The target was a pyridoxamine 5'-phosphate oxidase N-terminal domain-containing protein from Methanocorpusculaceae.

Target sequence: MALLTAELKEQIAKVGVCHLVTASKNGVPNAAPMGAIWVMDNDTIWIANNFMNKTMANIKENPKVSLLVWSRDIGNCFQMKGTAAVESGTADHKKMKELLDAKKPGLPGKELVKITVKEIFTCIPGPDAGKKL

Starting minibinder: SQIVTAGGLKYELSARKDMWDDEPIYIASVKRLDSDYPNSKYVVLDSEQMANGTYDFDLSTKLNEDAEAKEVTVTVKLEEDGDTLTISFKN

In silico complex, binder last:
Amino acid sequence: MALLTAELKEQIAKVGVCHLVTASKNGVPNAAPMGAIWVMDNDTIWIANNFMNKTMANIKENPKVSLLVWSRDIGNCFQMKGTAAVESGTADHKKMKELLDAKKPGLPGKELVKITVKEIFTCIPGPDAGKKL
Amino acid sequence: SQIVTAGGLKYELSARKDMWDDEPIYIASVKRLDSDYPNSKYVVLDSEQMANGTYDFDLSTKLNEDAEAKEVTVTVKLEEDGDTLTISFKN
Repeated sequence: MALLTAELKEQIAKVGVCHLVTASKNGVPNAAPMGAIWVMDNDTIWIANNFMNKTMANIKENPKVSLLVWSRDIGNCFQMKGTAAVESGTADHKKMKELLDAKKPGLPGKELVKITVKEIFTCIPGPDAGKKL
Repeated sequence: SQIVTAGGLKYELSARKDMWDDEPIYIASVKRLDSDYPNSKYVVLDSEQMANGTYDFDLSTKLNEDAEAKEVTVTVKLEEDGDTLTISFKN
């Protein structure tokens, strides 16, 4: 399902840092900022594992994630819910490391986190808060 | 889990079931065992993909950091019988 409109893709790129929310198998939450993030198509987001600890441990036992996009600069707030897959030593992992080096050389890019977006919700305060897009 | 040989390399196969709300999702993985150079892939499949019964893990595998990458496909069979989820090497 193609959920990411051109506007939403542009807003993700403009914020630069999105917050990735994960949870352990037993539901203990974790949230961390992610600056190495790319929208690859209409439902796929790549994130580089540079310094993940609790986040990666959670993903490997619970693939369900949320990604919050918010900034005063974009005038919007939305959250994406989906599943995270992990790759190392694959062709896509190598491609992600090339994107990472082009953006900011010297980062480890230990693994590729590949998010498939399943649902998007608005977080703008008001009568539509929490509505599915 | 199952250990298999594909393209001359050893891999560990694993699968498990989880839920997205009331809908099942399936996590399948392949992990290379016989090298210090890591090579793994985890995928999350929905019920439609699971119904296909097979999945191809297309890997770009190196023997070491300096080696050229070799393309290896690990094709697995995925079967669900009640609460039991089985993953096995198909070829």

All structures and binding outcomes described here came from computation, and none was measured.

Step 1 applied Arg16Lys/Asp18Gln to the second strand of the starting binder, the initial template. Arg16 had hydrogen-bonded to the backbone of target Lys60 and rested against Glu61, while Asp18 formed a salt bridge with target Lys64. The pair was predicted to weaken binding greatly, and no reliable complex emerged. Glutamine lacks the charge for that bridge, and lysine offers fewer hydrogen-bond donors than arginine; either loss may have mattered.

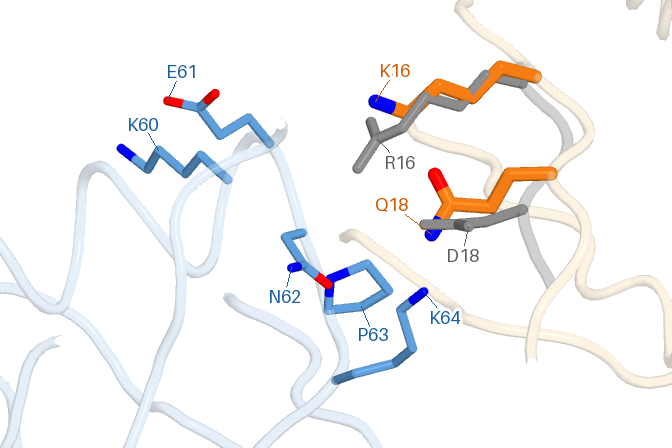
Arg16Lys/Asp18Gln overlaid on the template pose near target Lys60, Glu61 and Lys64, with old side chains gray, new ones orange and target residues blue. In every panel, a dashed line is a polar contact in that particular model; the text goes by what most predictions agree on, which may be fewer bonds.

Step 2 was Arg16Tyr/Met19Asp/Trp20Asp. Beyond Arg16, binder Met19 had made a backbone hydrogen bond to target Lys64, and Trp20 lay against target Lys64, Lys81, Gly82, Thr83 and Lys118. The variant underperformed badly in silico and could not be placed with confidence. Aspartate complements lysine in charge but probably could not replace the broad indole surface, although the three substitutions were not separated.

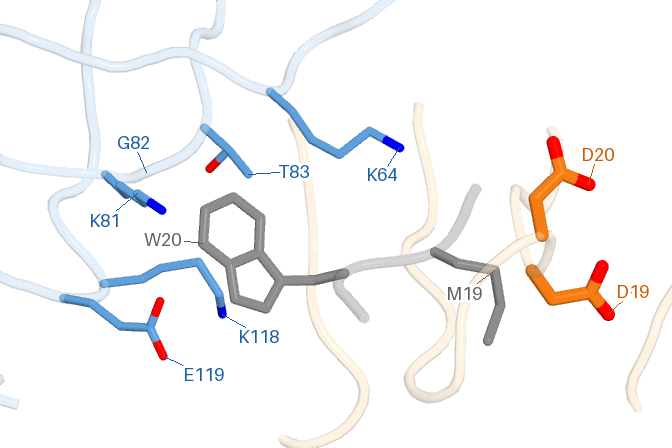
Met19Asp/Trp20Asp overlaid on the template pose beside target Lys64, Lys81, Thr83 and Lys118.

Step 3 introduced Ser40Glu/Lys41Arg/Ser60Gly. In the binder's fourth strand, Ser40 had hydrogen-bonded to target Ser88 through backbone and side chain, and Lys41 lay against target Glu87; in the fifth, Ser60 touched target Thr90. Binding was predicted to weaken. Glu40 and Arg41 formed salt bridges with target Lys60 and Glu87, but approached the like charges of target Glu111 and Lys114, respectively. Gly60 made little contact, only the backbone-to-backbone bond to Ser88 survived at position 40, and binder Asn39 lost its bonds to the target backbone. These costs apparently outweighed the new bridges.

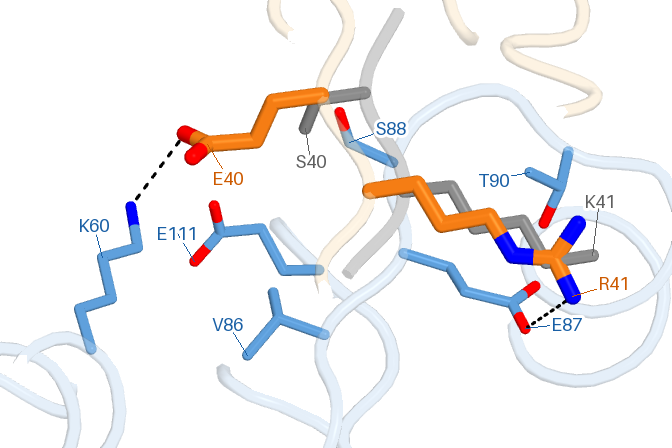
Ser40Glu/Lys41Arg with target Lys60, Glu87, Ser88 and Glu111.

In step 4, Arg16Met/Lys41His replaced the binder's basic residues next to target Glu61 and Glu87. The variant fell far below the template in silico, with no dependable binding mode. Removing positive charge beside both glutamates was a plausible cause.

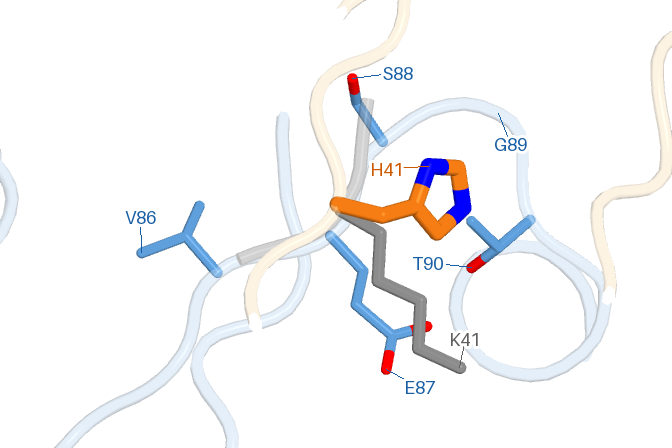
Lys41His overlaid on the template pose near target Val86, Glu87 and Ser88.

Step 5 tested Asp18Phe alone, at the binder's salt bridge to target Lys64. A large loss of binding was predicted, and the pose became uncertain. This suggested that the position needed its carboxylate, could not accommodate a bulky ring, or both.

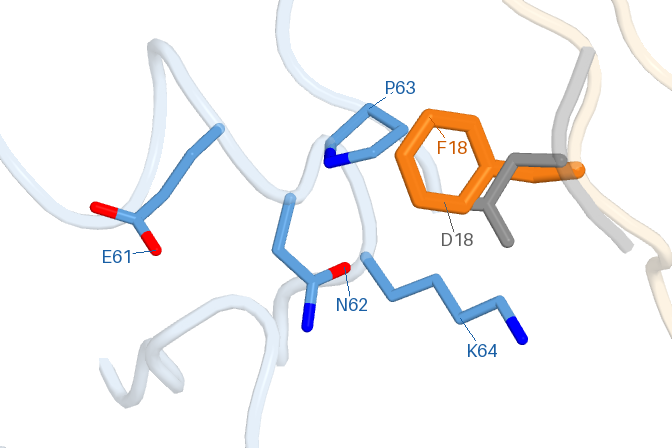
Asp18Phe beside target Asn62, Pro63 and Lys64.

Step 6, Ile25Phe, altered a residue of the binder's third strand that had only grazed target Pro63 and Thr83. It strongly underperformed in silico, yielding no trustworthy complex. The slight original contacts did not explain this, though the ring may have crowded the interface or disturbed the binder's own packing.

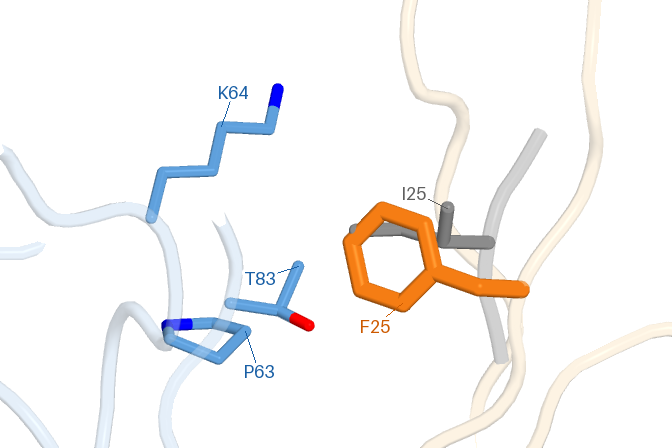
Ile25Phe near target Pro63, Lys64 and Thr83.

Step 7 made Ile27Val in the same strand, where the isoleucine had rested on target Pro63. This substitution was predicted to strengthen binding, and the variant became the template. Val27 kept the contact, and binder Val44 now reached Pro63 too. Removing one carbon may have let the sheet settle more snugly against the proline.

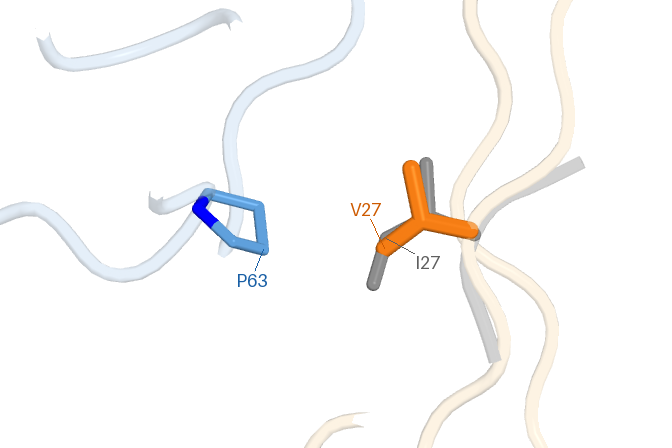
Ile27Val with target Pro63.

Step 8 combined Arg16Tyr/Leu59Met/Thr61Ala. In the new template, Arg16 lay against target Glu61 and bonded to its backbone, while binder Leu59 and Thr61 skimmed the target loop at Gly89. Predicted binding was much weaker. Tyr16 only brushed target Glu61 to Pro63, Met59 had no stable contact, and Ala61 stayed marginal. The lost arginine interactions were the likeliest, though not an isolated, cause.

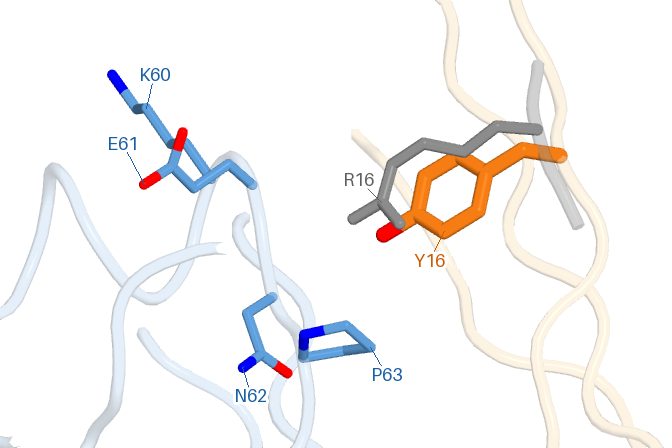
Arg16Tyr beside target Lys60, Glu61, Asn62 and Pro63.

In step 9, Met19Tyr/Trp20Ala changed the binder's methionine, now only lightly touching target Lys64, and the tryptophan spanning the neighboring target strands. The pair underperformed by a wide margin in silico, and no pose was convincing. Alanine presumably left most of the tryptophan's patch uncovered.

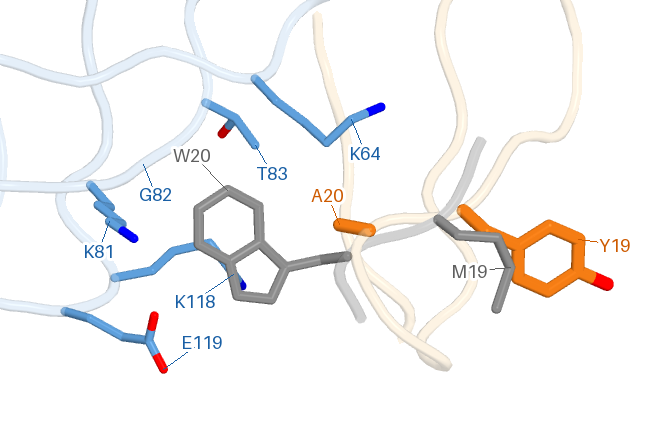
Met19Tyr/Trp20Ala overlaid on the template pose near target Lys64, Lys81, Thr83 and Lys118.

Step 10 was Asp21Glu/Val44Ile. The binder's loop residue Asp21 had sat near the like charge of target Glu119, and Val44 contacted target Pro63 and Thr83. These conservative substitutions were predicted to weaken binding severely, leaving the complex poorly defined. Each added a carbon, which could have brought the negative charges closer or overfilled the space beside Pro63.

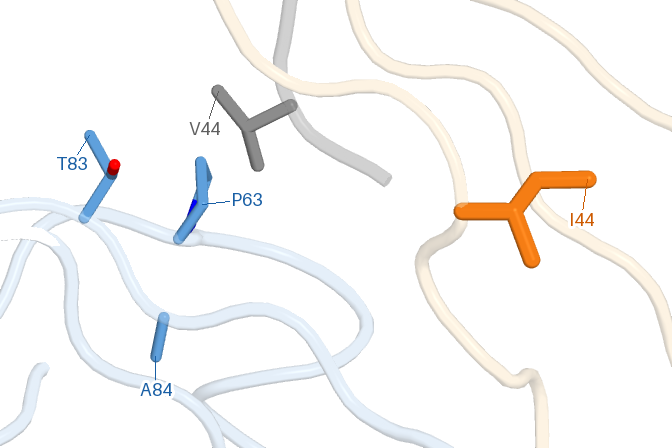
Val44Ile overlaid on the template pose with target Pro63, Thr83 and Ala84.

Step 11 introduced Lys41Arg/Tyr42Phe. Binder Lys41 had contacted target Glu87 and Thr90; Tyr42 lay against target Lys60 and Val86, pairing with the backbone of the latter. In silico, the template far outperformed this variant. Phe42 kept its predecessor's contacts and added target Ile59, Ala84 and Ala85, while Arg41 bridged to Glu87 but left Thr90 and again approached target Lys114. That repulsion may have contributed, but the contacts did not account for so large a decline.

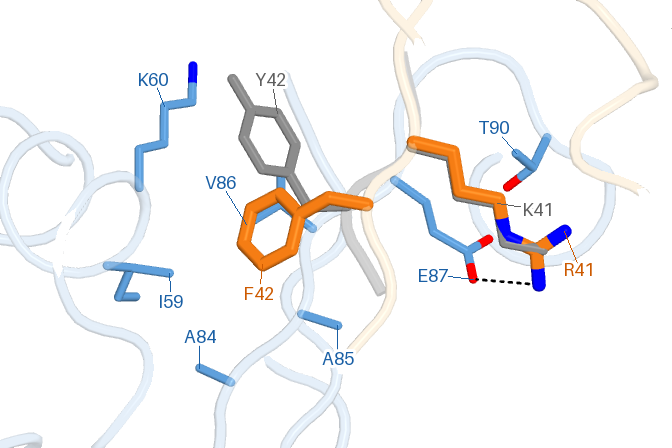
Lys41Arg/Tyr42Phe with target Ile59, Lys60, Val86, Glu87 and Thr90.

Step 12 applied Trp20Gln/Asp21Lys/Thr61Lys to the binder's broadly packed tryptophan, the aspartate near target Glu119 and the threonine grazing target Gly89. Binding was predicted to weaken sharply, with no credible placement. Any benefit from reversing the charge near Glu119 was probably overwhelmed by losing the indole.

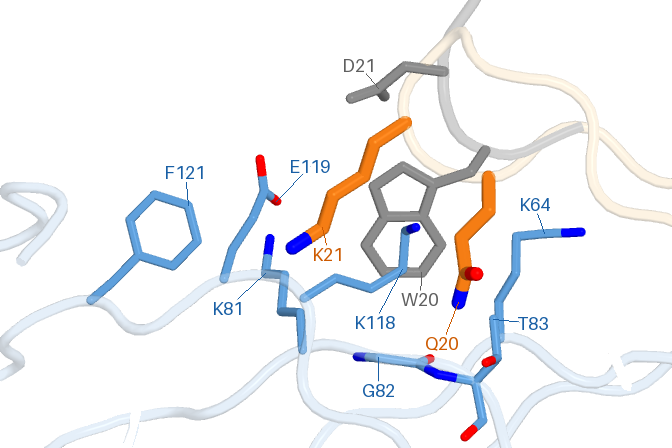
Trp20Gln/Asp21Lys overlaid on the template pose near target Lys64, Lys81, Lys118 and Glu119.

Step 13, Asp18Glu/Trp20Ala/Asn39Gln, changed the binder's partner for target Lys64, the tryptophan, and an asparagine bonded to the backbone of target Ser88 and Gly89. The result was marked underperformance in silico and an unresolved pose. Removing the tryptophan may have sufficed, so little could be concluded about the two lengthened polar side chains.

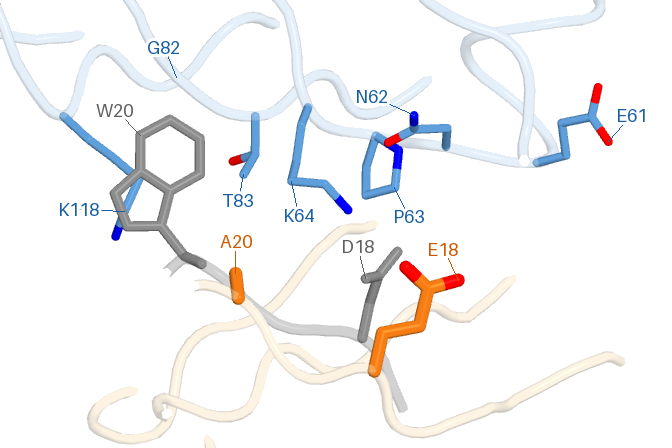
Asp18Glu/Trp20Ala overlaid on the template pose beside target Lys64, Gly82, Thr83 and Lys118.

In step 14, Tyr42Met/Leu59Phe replaced the binder's tyrosine on target Lys60 and Val86 and its leucine at the fringe of target Gly89 and Thr90. The variant outperformed the template in silico and succeeded it. Met42 preserved the tyrosine's contacts and added target Ile59, and Phe59 settled on Thr90. Binder Lys41 gained a salt bridge to target Glu87, although Val27 lost contact with target Pro63. The flexible methionine, the larger ring at position 59, or both may have improved the fit.

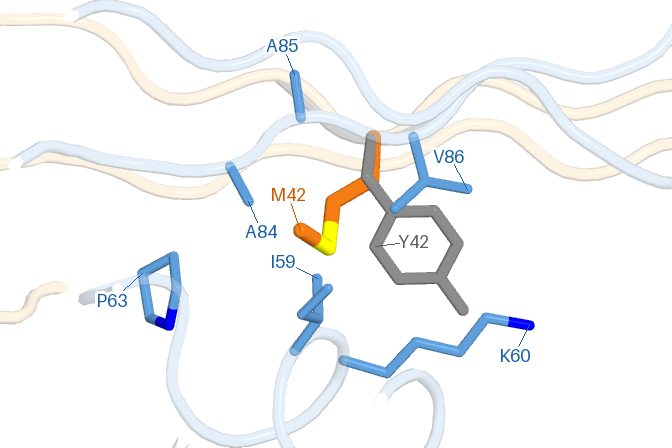
Tyr42Met with target Ile59, Lys60, Ala85 and Val86.

Step 15 made Arg32Met/Pro38Ser/Ser47Asp. Binder Arg32, in the third strand, and Ser47, in a loop, had no persistent target contact; the loop residue Pro38 just reached target Ser88 and Gly89. Stronger binding was predicted, and all three were carried forward. The new residues made almost no contact themselves. Binder Asn39 and Met42 gained packing on target Gly89 and Ala85, respectively, while Lys41 lost its salt bridge and Arg16 lost its bond to target Lys60 and its packing on Glu61. The contacts offered no clear explanation, and the effect may have been indirect.

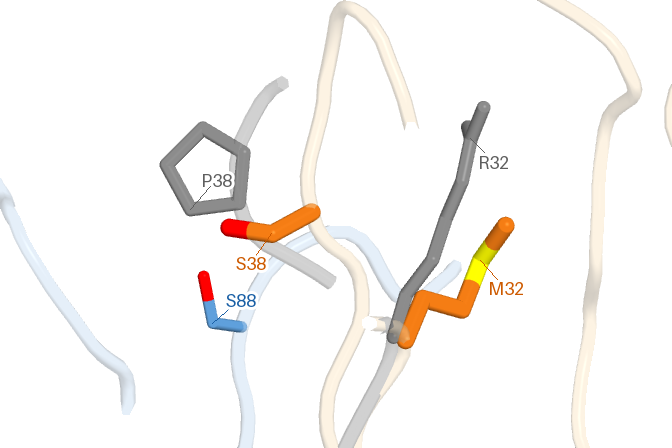
Arg32Met/Pro38Ser with target Ser88.

Step 16 tested Met19Glu/Thr61Tyr/Ala69Pro. Binder Met19 had a backbone hydrogen bond to target Lys64, whereas Thr61 and the loop residue Ala69 made no lasting contact. Predicted binding was essentially unchanged, and the template was retained. Glu19 kept the bond, consistent with a contact that did not rely on the side chain, and Tyr61 and Pro69 stayed off the target. Binder Ser38 gained a hydrogen bond to target Ser88 as Asn39 lost its hold on Gly89.

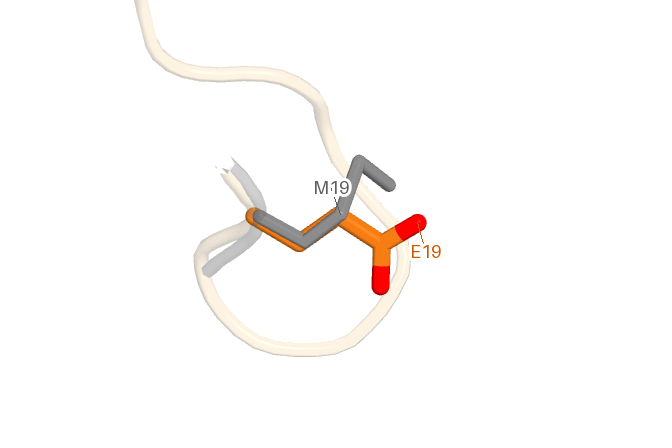
Met19Glu, with no target residue near enough to be drawn.

The best design was that of step 15, carrying Ile27Val/Arg32Met/Pro38Ser/Tyr42Met/Ser47Asp/Leu59Phe. It far outperformed the starting binder in silico, with a confidently modelled interface.

Final minibinder: SQIVTAGGLKYELSARKDMWDDEPIYVASVKMLDSDYSNSKMVVLDDEQMANGTYDFDFSTKLNEDAEAKEVTVTVKLEEDGDTLTISFKN

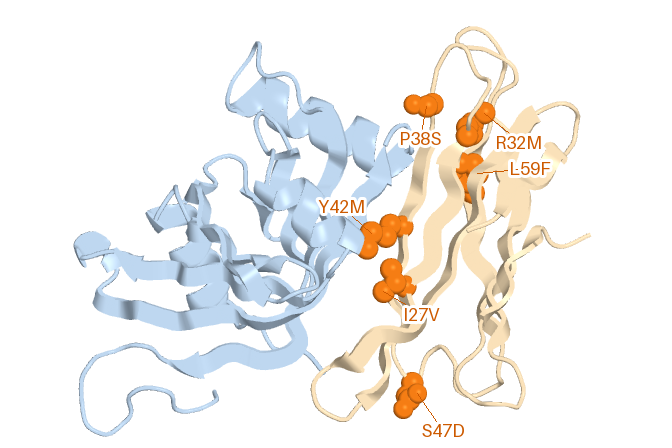
The final complex, with the target pale blue, the binder pale orange and side chains differing from the start as orange spheres.

Overall, the predictions favored a binder whose fourth strand paired with the target backbone at Val86 and Ser88, with Asn39 bonding to target Gly89, a small serine at position 40, Lys41 against target Glu87 and a flexible, nonpolar Met42 on target Ala85 and Val86. On the second strand, they favored Arg16 bonding to the backbone of target Glu61, Asp18 bridging to target Lys64, and the large aromatic Trp20 covering the patch around target Gly82 and Thr83. Every variant lacking one of these three fared much worse, although only Asp18 was changed alone. Target Pro63 was best met by compact valines at binder positions 27 and 44. The predictions disfavored aromatic bulk at binder positions 18 and 25, and variants whose new salt bridges also brought like charges close to target Glu111 or Lys114.